Notebook on a nanobody against TPD1 protein homolog 1-like from Myrtoideae

The target was TPD1 protein homolog 1-like, and the sequence used may be one domain of it. Target sequence: MAVFSHRRLVLHGSSSECTNRDISISQSRDSSSSGIPQFIVQIVNTCAAPRCSPSGIHLHCGWFASARVVNPRRFKRLSYDDCLVNGGEALNPSQIVRFTYSNSFMYPLVFKYAKFC
The binder was a nanobody of 125 residues, numbered sequentially along the chain shown. Starting sequence: QVQLVESGGGLVQAGGSLRLSCAASGRTSSIIIEGWFRQAPGKEREFVAAIDVSSGSTYYADSVKGRFTISRDNAKNTVYLQMNSLKPEDTAVYYCAALALLLNSYGQPIDLIYWGQGTQVTVSS

The predicted pose of the binder on its target:
């Protein structure tokens, strides 16, 4: 019993390490737009480990395309289904990457890979 | 400024094959990715396959991987979708699409997706 609890704590005690589950991606449609839909994206590091921030964060982004400019330091399509977050720089726990894109539909944006510690 | 014309759709028995074609005309030099989407009645348009024009790299939805092959004839500005081992669930309107990289009046990159008219594919059991 205690050994299982200790192993469970060690597994959850990877709090000194960030994992892909600590990269929260959310987006919502801006209901105030009347033209081409706009979508607000927020990418947040929710990791509790303050010494280890993920960098080189890439997302699956399909055919990502935006009819409005998206700041490439925040989010940039590198190729089909490969998009770079934060210019590849580390995303600190208090840091939010936020941007808006325009398209007729919402792109599924899903974690692909990153460098964790 | 880019027009996409699909052909090759039709009715086919399950397990059969079809080859779709999409001829691009106009300012085709701006196209960086070409591909196919499909839309079944009452469903959202979904990705099927794509090809990067410059590298030739190909990409497929999981539901079609191993059965469908995308290819491009650069000289003809034509992309093809070879569909083998067709299933009733492949029944849909298939749309050719092209992603073009353009510059706005400030010289900043924006994207535009061109769509074809669609071609019906019906797979009977």
């Amino acid at each position: 019993m205690a050994v299982f609890s200790h192993r469970r704590l060690v597994l959850h005690g990877s709090s000194s390490e960030c994992t892909n589950r600590d990269i929260s991606i959310s987006q919502s449609r801006d209901s105030s737009s009347s033209g081409i839909p706009q979508f607000i994206v927020q990418i947040v590091n929710t990791c509790a480990a303050p010494r280890c921030s993920p960098s080189g964060i890439h997302l699956h982004c399909g055919w990502f395309a935006s009819a409005r400019v998206v700041n490439p330091r925040r989010f940039k399509r590198l190729s089909y289904d490969d998009c770079l977050v934060n210019g590849g720089e580390a995303l600190n726990p208090s840091q939010i990457v936020r941007f808006t894109y325009s398209n007729s539909f919402m792109y599924p944006l899903v974690f692909k890979y990153a460098k964790f510690c | 400024q880019v027009q996409l014309v699909e052909s090759g759709g039709g009715l086919v028995q399950a397990g059969g094959s079809l080859r779709l074609s999409c001829a691009a005309s106009g300012r085709t030099s701006s196209i960086i990715i070409e591909g196919w989407f499909r839309q079944a009645p009452g469903k959202e348009r979904e990705f099927v396959a794509a090809i990067d024009v410059s590298s030739g790299s190909t990409y497929y939805a999981d539901s079609v991987k191993g059965r469908f092959t995308i290819s491009r004839d650069n000289a003809k500005n034509t992309v093809y979708l070879q569909m083998n081992s067709l299933k009733p669930e492949d029944t849909a309107v298939y749309y050719c699409a092209a992603l073009a990289l353009l510059l706005n009046s400030y010289g900043q990159p924006i994207d535009l997706i061109y769509w074809g008219q669609g071609t019906q594919v019906t797979v009977s059991s």

Structures and outcomes alike were computed, not measured: each effect came from comparing a structure prediction model's interface scores for the mutant and its parent. Whether any of these designs binds is unknown.

The site on the target ran from Gly62 to Val70, with Arg77, Ser79, Tyr80 and Asp81 beside it. It was largely nonpolar and aromatic, centred on Trp63 and Tyr80, with positive charge at Arg68 and Arg77. In the starting model, binder residues Ile33, Phe37, Phe47, Ala50, Tyr59, Ala97 and Leu99 covered Trp63, Tyr80 or both. Further along the third loop (CDR3), Gln108 and Ile110 lay against target residues 67 to 69, Ile113 lay against Ala65, and Asp111 bonded to Ser66 and formed a salt bridge with Arg77.

Trial 1 put aspartate in place of Asn104, glutamine in place of Asp111 and threonine in place of Ile113, all in CDR3. Asn104 had only grazed the target's Val69. The modelled interface improved greatly, and this triple mutant became the parent sequence. Gln111 kept its backbone pairing with Ser66 and exchanged the salt bridge for a hydrogen bond to Arg77, while Thr113 gained a hydrogen bond to Trp63. That new polar contact may have helped, but the three mutations were not separated.

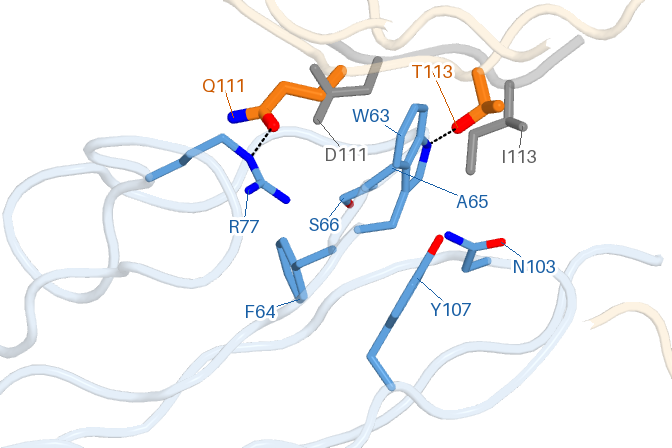
Glutamine in place of Asp111 and threonine in place of Ile113, with old side chains gray, new ones orange and target residues blue, including Trp63, Ser66 and Arg77. In every panel, a dashed line is a polar contact in that particular model; the description keeps to bonds found in a majority of the models.

Trial 2 tested glutamate in place of Asp104 and glycine in place of Leu112. Asp104 brushed Val69, and Leu112 rested on the target's Ala67. The double mutant was inferior by the score, so the parent sequence stayed. Neither new residue held a steady contact, and the backbone pairing between Gln111 and Ser66 was lost. Glycine has no side chain to cover Ala67, which probably contributed.

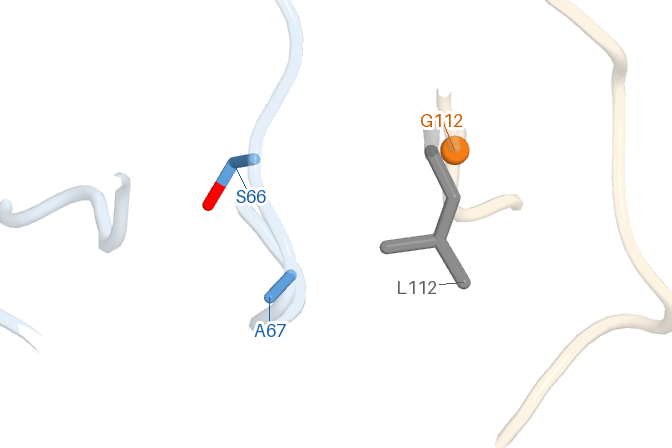
Glycine in place of Leu112, near target residues Ser66 and Ala67.

Trial 3 placed glutamate at Leu101, which had no steady target contact, and glycine at Gln108, which lay against Val69. Predicted binding was stronger, and the pair was carried into the parent sequence. The contacts do not explain why: Glu101 still touched nothing steadily, Gly108 only skimmed Val69, and Gln111 lost its hydrogen bond to Arg77.

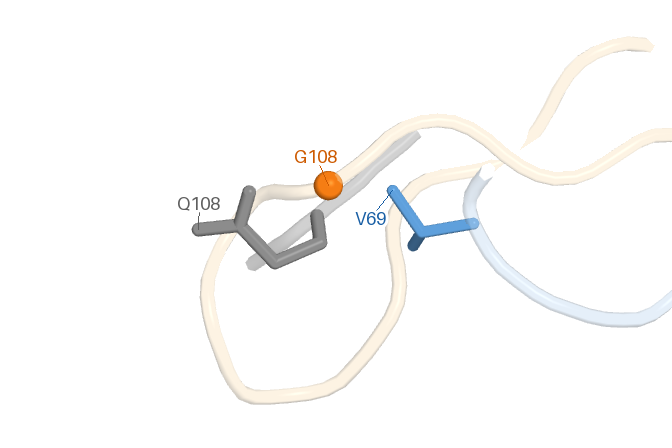
Glycine in place of Gln108, near the target's Val69.

Trial 4 combined leucine in place of Ala50, a CDR2 residue resting on Tyr80, with valine in place of Thr113, which touched and hydrogen-bonded Trp63. The modelled interface deteriorated sharply, and the parent sequence was kept. The model gave no pose reliable enough to read new contacts from. Valine is close to threonine in size but cannot make the hydrogen bond, a likely part of the loss; the bulkier Leu50 may also have counted.

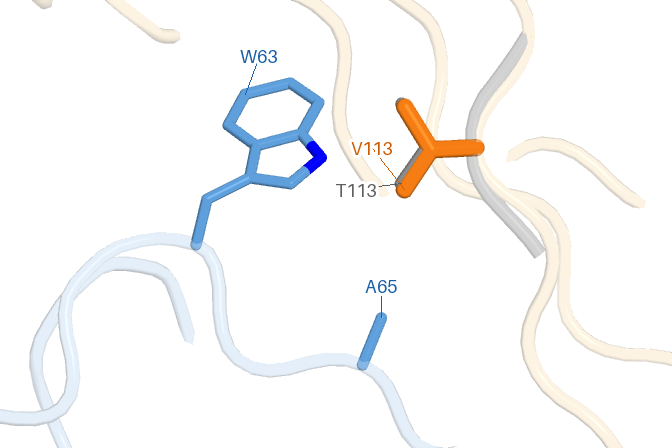
Valine in place of Thr113, laid onto the earlier design's pose, near target residues Trp63 and Ala65.

Trial 5 paired aspartate in place of Glu34, a CDR1 residue just reaching Trp63, with glycine in place of Ala50. The double mutant was far inferior by the score and was dropped. Its placement was too uncertain to show contacts. Glycine removes the small nonpolar group that had met Tyr80, which may have mattered, though Asp34 was never tested apart from it.

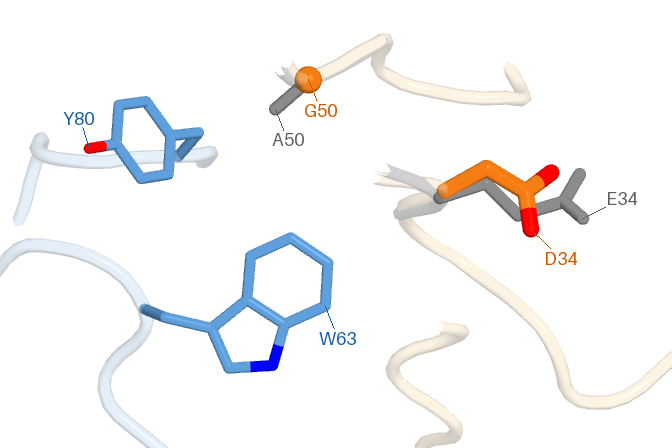
Glycine in place of Ala50 and aspartate in place of Glu34, laid onto the earlier design's pose, near target residues Trp63 and Tyr80.

Trial 6 introduced glutamate in place of Gln111 and isoleucine in place of Thr113. Gln111 touched Ala65 and bonded to Ser66 through both backbone and side chain; Thr113 held Trp63. The change was expected to reduce affinity greatly, so the parent sequence stood. No dependable arrangement emerged. Isoleucine gives up threonine's hydrogen-bonding group, a plausible cause, but the added charge at 111 cannot be ruled in or out.

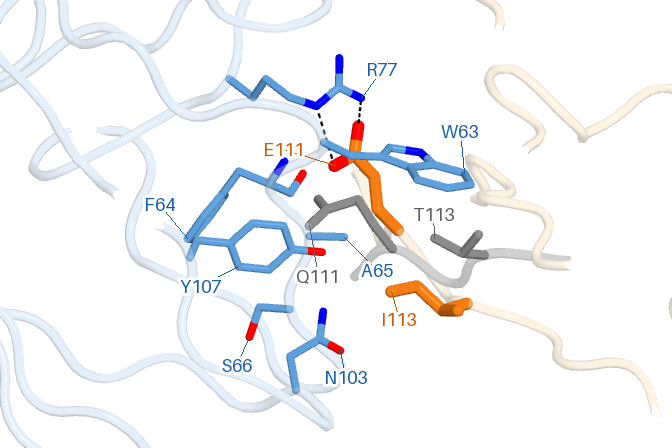
Glutamate in place of Gln111 and isoleucine in place of Thr113, near target residues including Trp63, Ser66 and Arg77.

Trial 7 brought in proline for Ile32, leucine for Tyr59 and valine for Gly108. Ile32 grazed Arg77, Tyr59 in CDR2 hydrogen-bonded Ser79 and lay against Tyr80, and Gly108 skimmed Val69. Predicted binding was much weaker, and the triple mutant was set aside without a trustworthy pose. Leucine is nonpolar but has neither the ring nor the hydroxyl of tyrosine, which probably hurt; the shares of the other two are unknown.

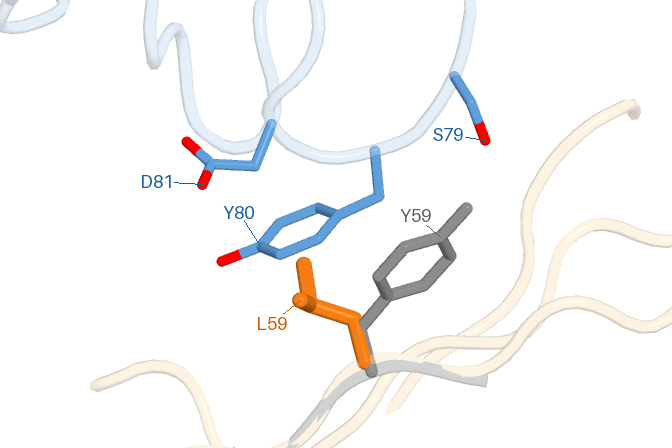
Leucine in place of Tyr59, laid onto the earlier design's pose, near target residues Ser79, Tyr80 and Asp81.

Trial 8 set asparagine in place of Ile33 and arginine in place of Leu99. Ile33 covered Trp63, Ser79 and Tyr80; Leu99 covered Trp63, Ala65 and Arg77. The outcome was a severe drop in the modelled interface, and the parent sequence remained. Contacts could not be assigned. Two nonpolar side chains had become polar, and Arg99 would bring positive charge near the target's Arg77, a likely source of repulsion.

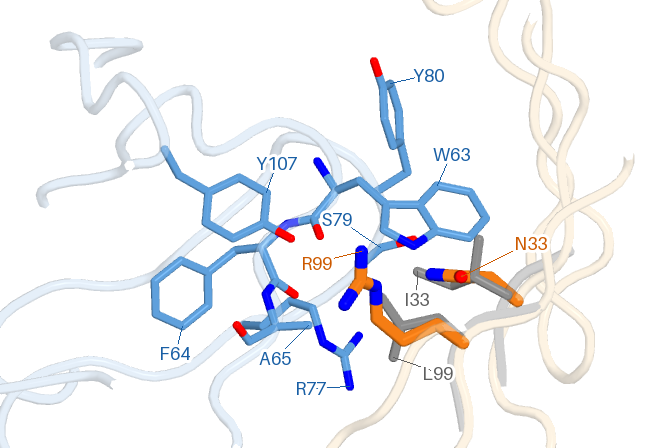
Asparagine in place of Ile33 and arginine in place of Leu99, laid onto the earlier design's pose, near target residues including Trp63, Arg77 and Tyr80.

Trial 9 joined tyrosine in place of Gly35, which sat at the edge of Trp63, to asparagine in place of Tyr59, still on Ser79 and Tyr80. By the score the pair was far inferior, and it went no further. The model left its position unresolved. Asparagine is polar and has no aromatic ring to offer Tyr80, while Tyr35 adds much bulk; either could be responsible.

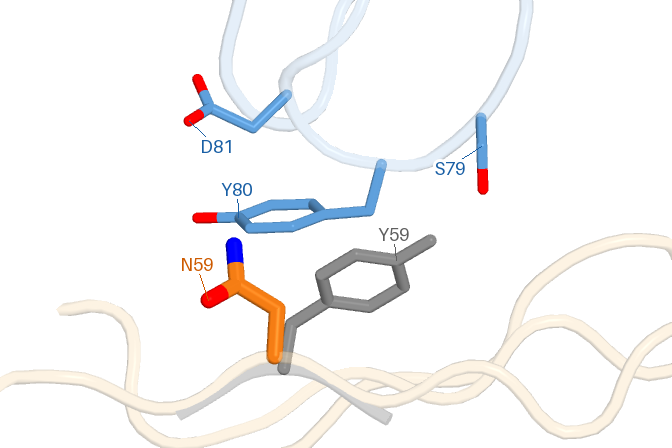
Asparagine in place of Tyr59, laid onto the earlier design's pose, near target residues Ser79, Tyr80 and Asp81.

Trial 10 changed Tyr59 to aspartate and Asp104, at the margin of Val69, to glutamate. This was expected to reduce affinity strongly, and the parent sequence was retained. Again the new contacts could not be read. Aspartate at 59 replaces an aromatic ring with a negative charge close to the target's own Asp81, which is probably unfavourable.

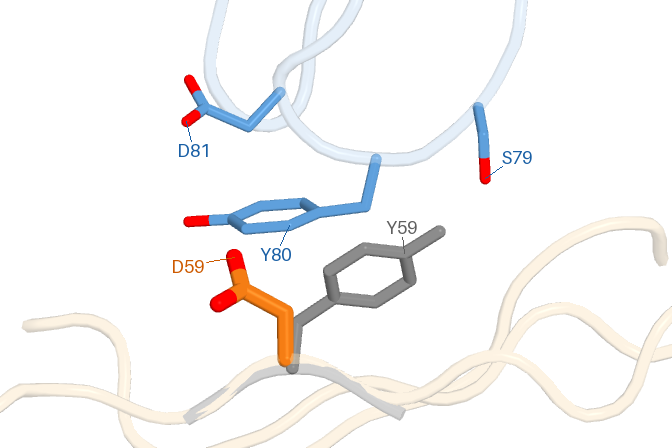
Aspartate in place of Tyr59, laid onto the earlier design's pose, near target residues Ser79, Tyr80 and Asp81.

Trial 11 used valine for Ile32, histidine for Ile33 and glycine for Ala97. Ile32 touched Arg77 lightly, Ile33 covered Trp63, Ser79 and Tyr80, and Ala97 met Trp63. The modelled interface was badly weakened, and the parent sequence was unchanged. No firm pose was obtained. Histidine is more polar than isoleucine, and glycine takes away nonpolar surface beside Trp63; both may have contributed.

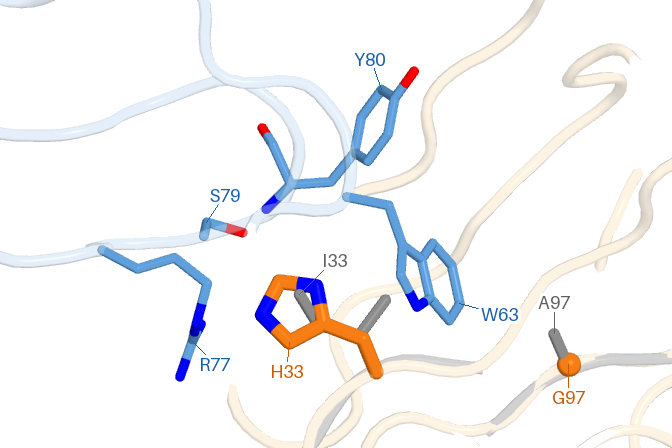
Histidine in place of Ile33 and glycine in place of Ala97, laid onto the earlier design's pose, near target residues Trp63, Arg77, Ser79 and Tyr80.

Trial 12 put alanine in place of Ile33, with the same three contacts as before, and methionine in place of Glu34, which only just met Trp63. The double mutant was superior by the score and became the parent sequence. Ala33 kept Tyr80 alone, and Met34 stayed at the edge of Trp63. Nearby, Asp52 and Leu99 now met Tyr80 and Tyr59 reached Asp81, while Phe47 lost Tyr80 and Leu99 lost Ala65. The smaller residue at 33 may have allowed this rearrangement, but the two mutations cannot be told apart.

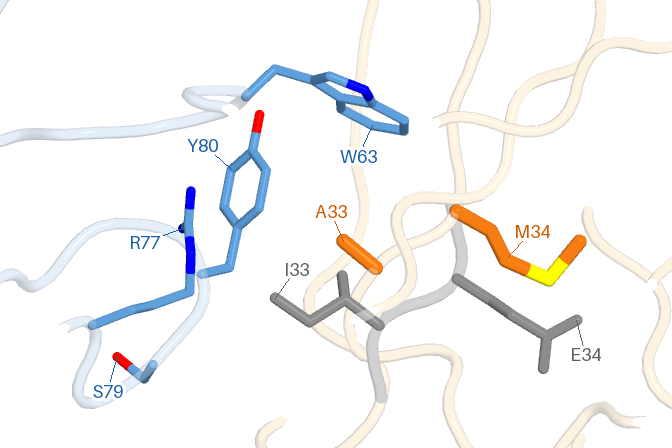
Alanine in place of Ile33 and methionine in place of Glu34, near target residues Trp63, Arg77, Ser79 and Tyr80.

Trial 13 tried serine in place of Tyr59, now on Tyr80 and Asp81, and glutamine in place of Leu99, on Trp63 and Tyr80. Predicted binding was far weaker, so neither was kept. The complex was not placed with confidence. Both mutations cut nonpolar surface facing Tyr80, a probable reason.

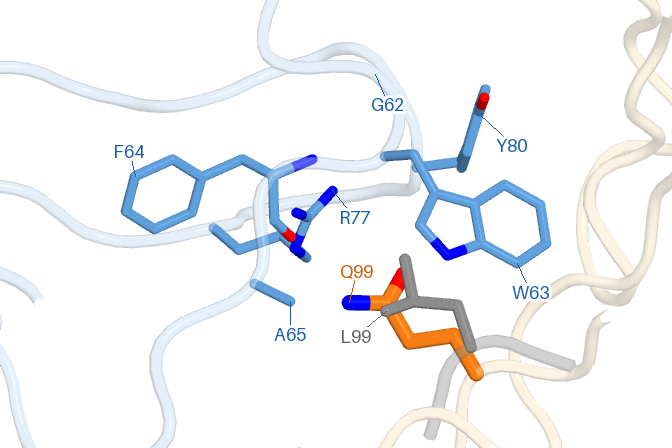
Glutamine in place of Leu99, laid onto the earlier design's pose, near target residues including Trp63, Ala65 and Tyr80.

Trial 14 tested glutamate in place of Asp52, which met Tyr80, and asparagine in place of Ile110, which covered Ala67, Arg68 and Val69. The modelled interface deteriorated markedly; the parent sequence held. Asn110 hydrogen-bonded the backbone of Ala67 but lost Arg68 and Val69, Glu52 hardly reached Tyr80, and Ile32 came away from Arg77. One added hydrogen bond probably did not repay the lost nonpolar contact.

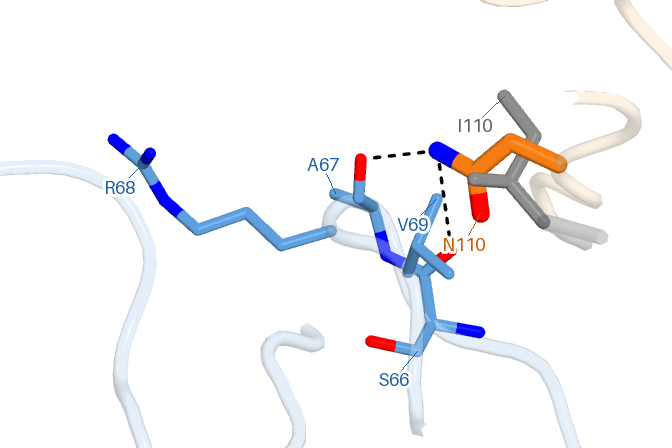
Asparagine in place of Ile110, near target residues Ser66, Ala67, Arg68 and Val69.

Trial 15 placed histidine at Ala97, against Trp63, and tyrosine at Gln111, with its Ala65 contact and Ser66 bonds. The result was far inferior by the score and was discarded. The binder moved: Tyr111 settled on the target's Leu9 and Val44, with its backbone bonded to Gln42, and His97 only neared Ser94. Both new side chains are much larger, so the original fit was probably lost.

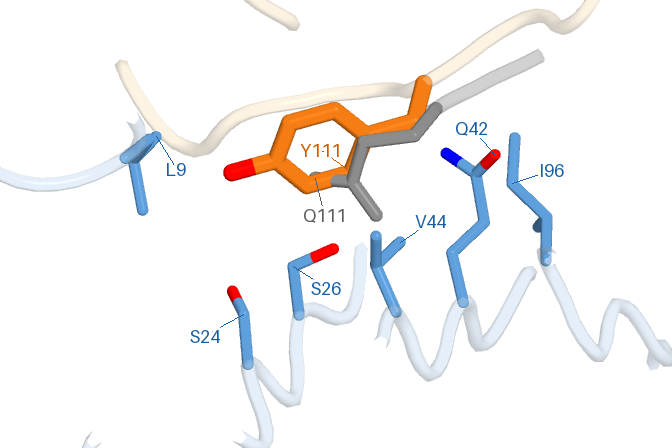
Tyrosine in place of Gln111, with the old binder laid onto the new pose, near target residues including Leu9, Gln42 and Val44.

Trial 16 swapped methionine for Ala98, at the fringe of Trp63, and arginine for Gly108, beside Val69. A large loss of affinity was predicted, and the parent sequence stayed in place. Neither new side chain found a steady contact, and Asp104 lost Val69, although Ala33 gained Trp63. Added bulk at both positions is a possible cause.

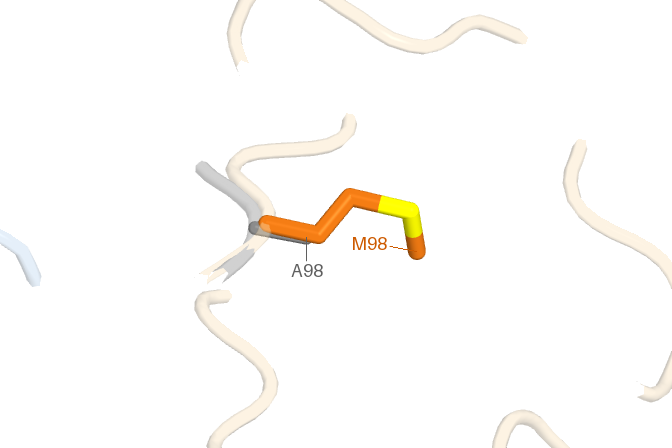
Methionine in place of Ala98, with the old binder laid onto the new pose and no target residue close enough to be drawn.

Trial 17 combined valine for Ala33, on Tyr80, isoleucine for Asp104, on Val69, and asparagine for Thr113, on Trp63. The triple mutant scored far below its parent and was rejected. Val33 reached both Trp63 and Tyr80, and Ile104 kept Val69, but Asn113 bonded to the target's Tyr107 instead of Trp63. Ala50 also lost Trp63, and Asp52 lost Tyr80. Losing threonine's hold on Trp63 is a likely factor, though not an isolated one.

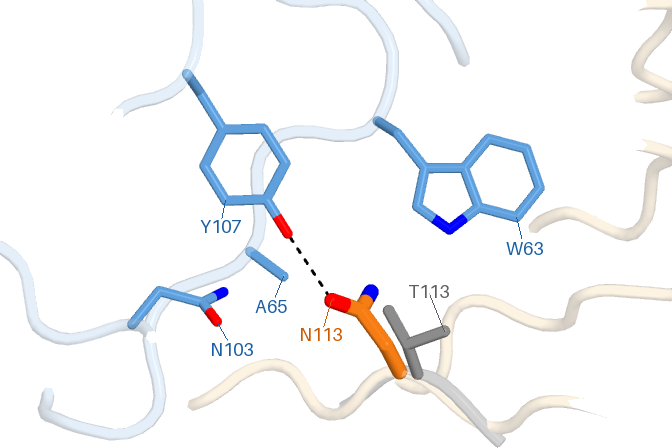
Asparagine in place of Thr113, near target residues Trp63, Ala65, Asn103 and Tyr107.

Trial 18 put phenylalanine in place of Asp52, on Tyr80, and aspartate in place of Gly108, at the edge of Val69. The modelled interface was again far poorer, and the parent sequence was not replaced. With no reliable pose, the contacts offer no explanation. Phenylalanine is larger and uncharged, and Asp108 adds a charge beside a nonpolar residue; either might have mattered.

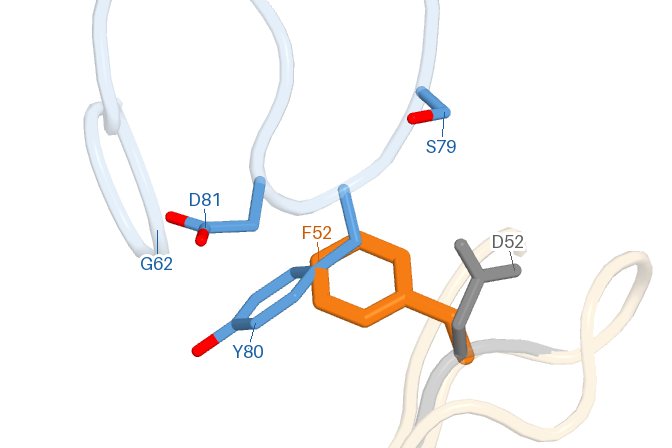
Phenylalanine in place of Asp52, laid onto the earlier design's pose, near target residues Gly62, Ser79, Tyr80 and Asp81.

The best design overall was therefore the parent sequence left by trial 12, predicted to be much stronger than the start. It carried Ala33, Met34, Glu101, Asp104, Gly108, Gln111 and Thr113. Final sequence: QVQLVESGGGLVQAGGSLRLSCAASGRTSSIIAMGWFRQAPGKEREFVAAIDVSSGSTYYADSVKGRFTISRDNAKNTVYLQMNSLKPEDTAVYYCAALAELLDSYGGPIQLTYWGQGTQVTVSS

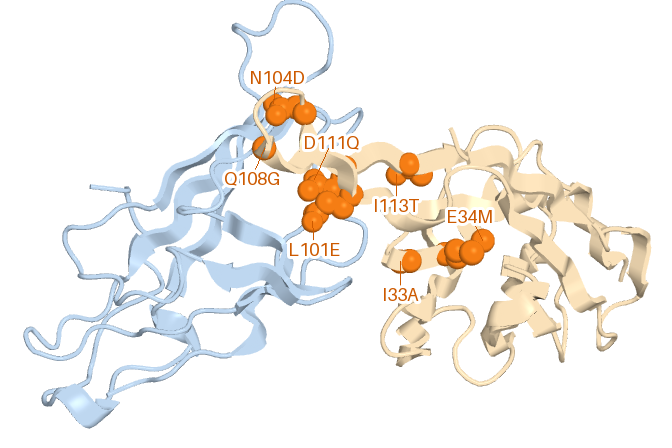
The whole final complex, target pale blue and binder pale orange, with the side chains that differ from the start as orange spheres.

Taken together, the predictions favor a binder that covers the target's Trp63 and Tyr80 with closely fitted, mostly nonpolar side chains. Position 59 appears to need tyrosine: leucine, asparagine, aspartate and serine all came with large losses. Position 99 favors leucine over arginine or glutamine. Alanine is favored at 50 and 97, where both glycine and a larger residue fared badly. At 33, alanine arrived in an improvement, whereas asparagine, histidine and valine came with losses.

Against Ala67, Arg68 and Val69, the predictions favor isoleucine at 110 and glycine at 108, where valine, arginine and aspartate all came with losses. Threonine suits 113, touching and hydrogen-bonding Trp63; valine, isoleucine and asparagine did not replace it. Glutamine suits 111, beside Ala65 and Ser66, better than glutamate or tyrosine. Aspartate is favored at 52, over glutamate or phenylalanine.

What to avoid, then, is polar or charged replacement of the nonpolar contacts, loss of the tyrosine at 59, and extra bulk where alanine or glycine sits close to the target. These lessons remain tentative, because every trial changed at least two residues and no single mutation was tested alone.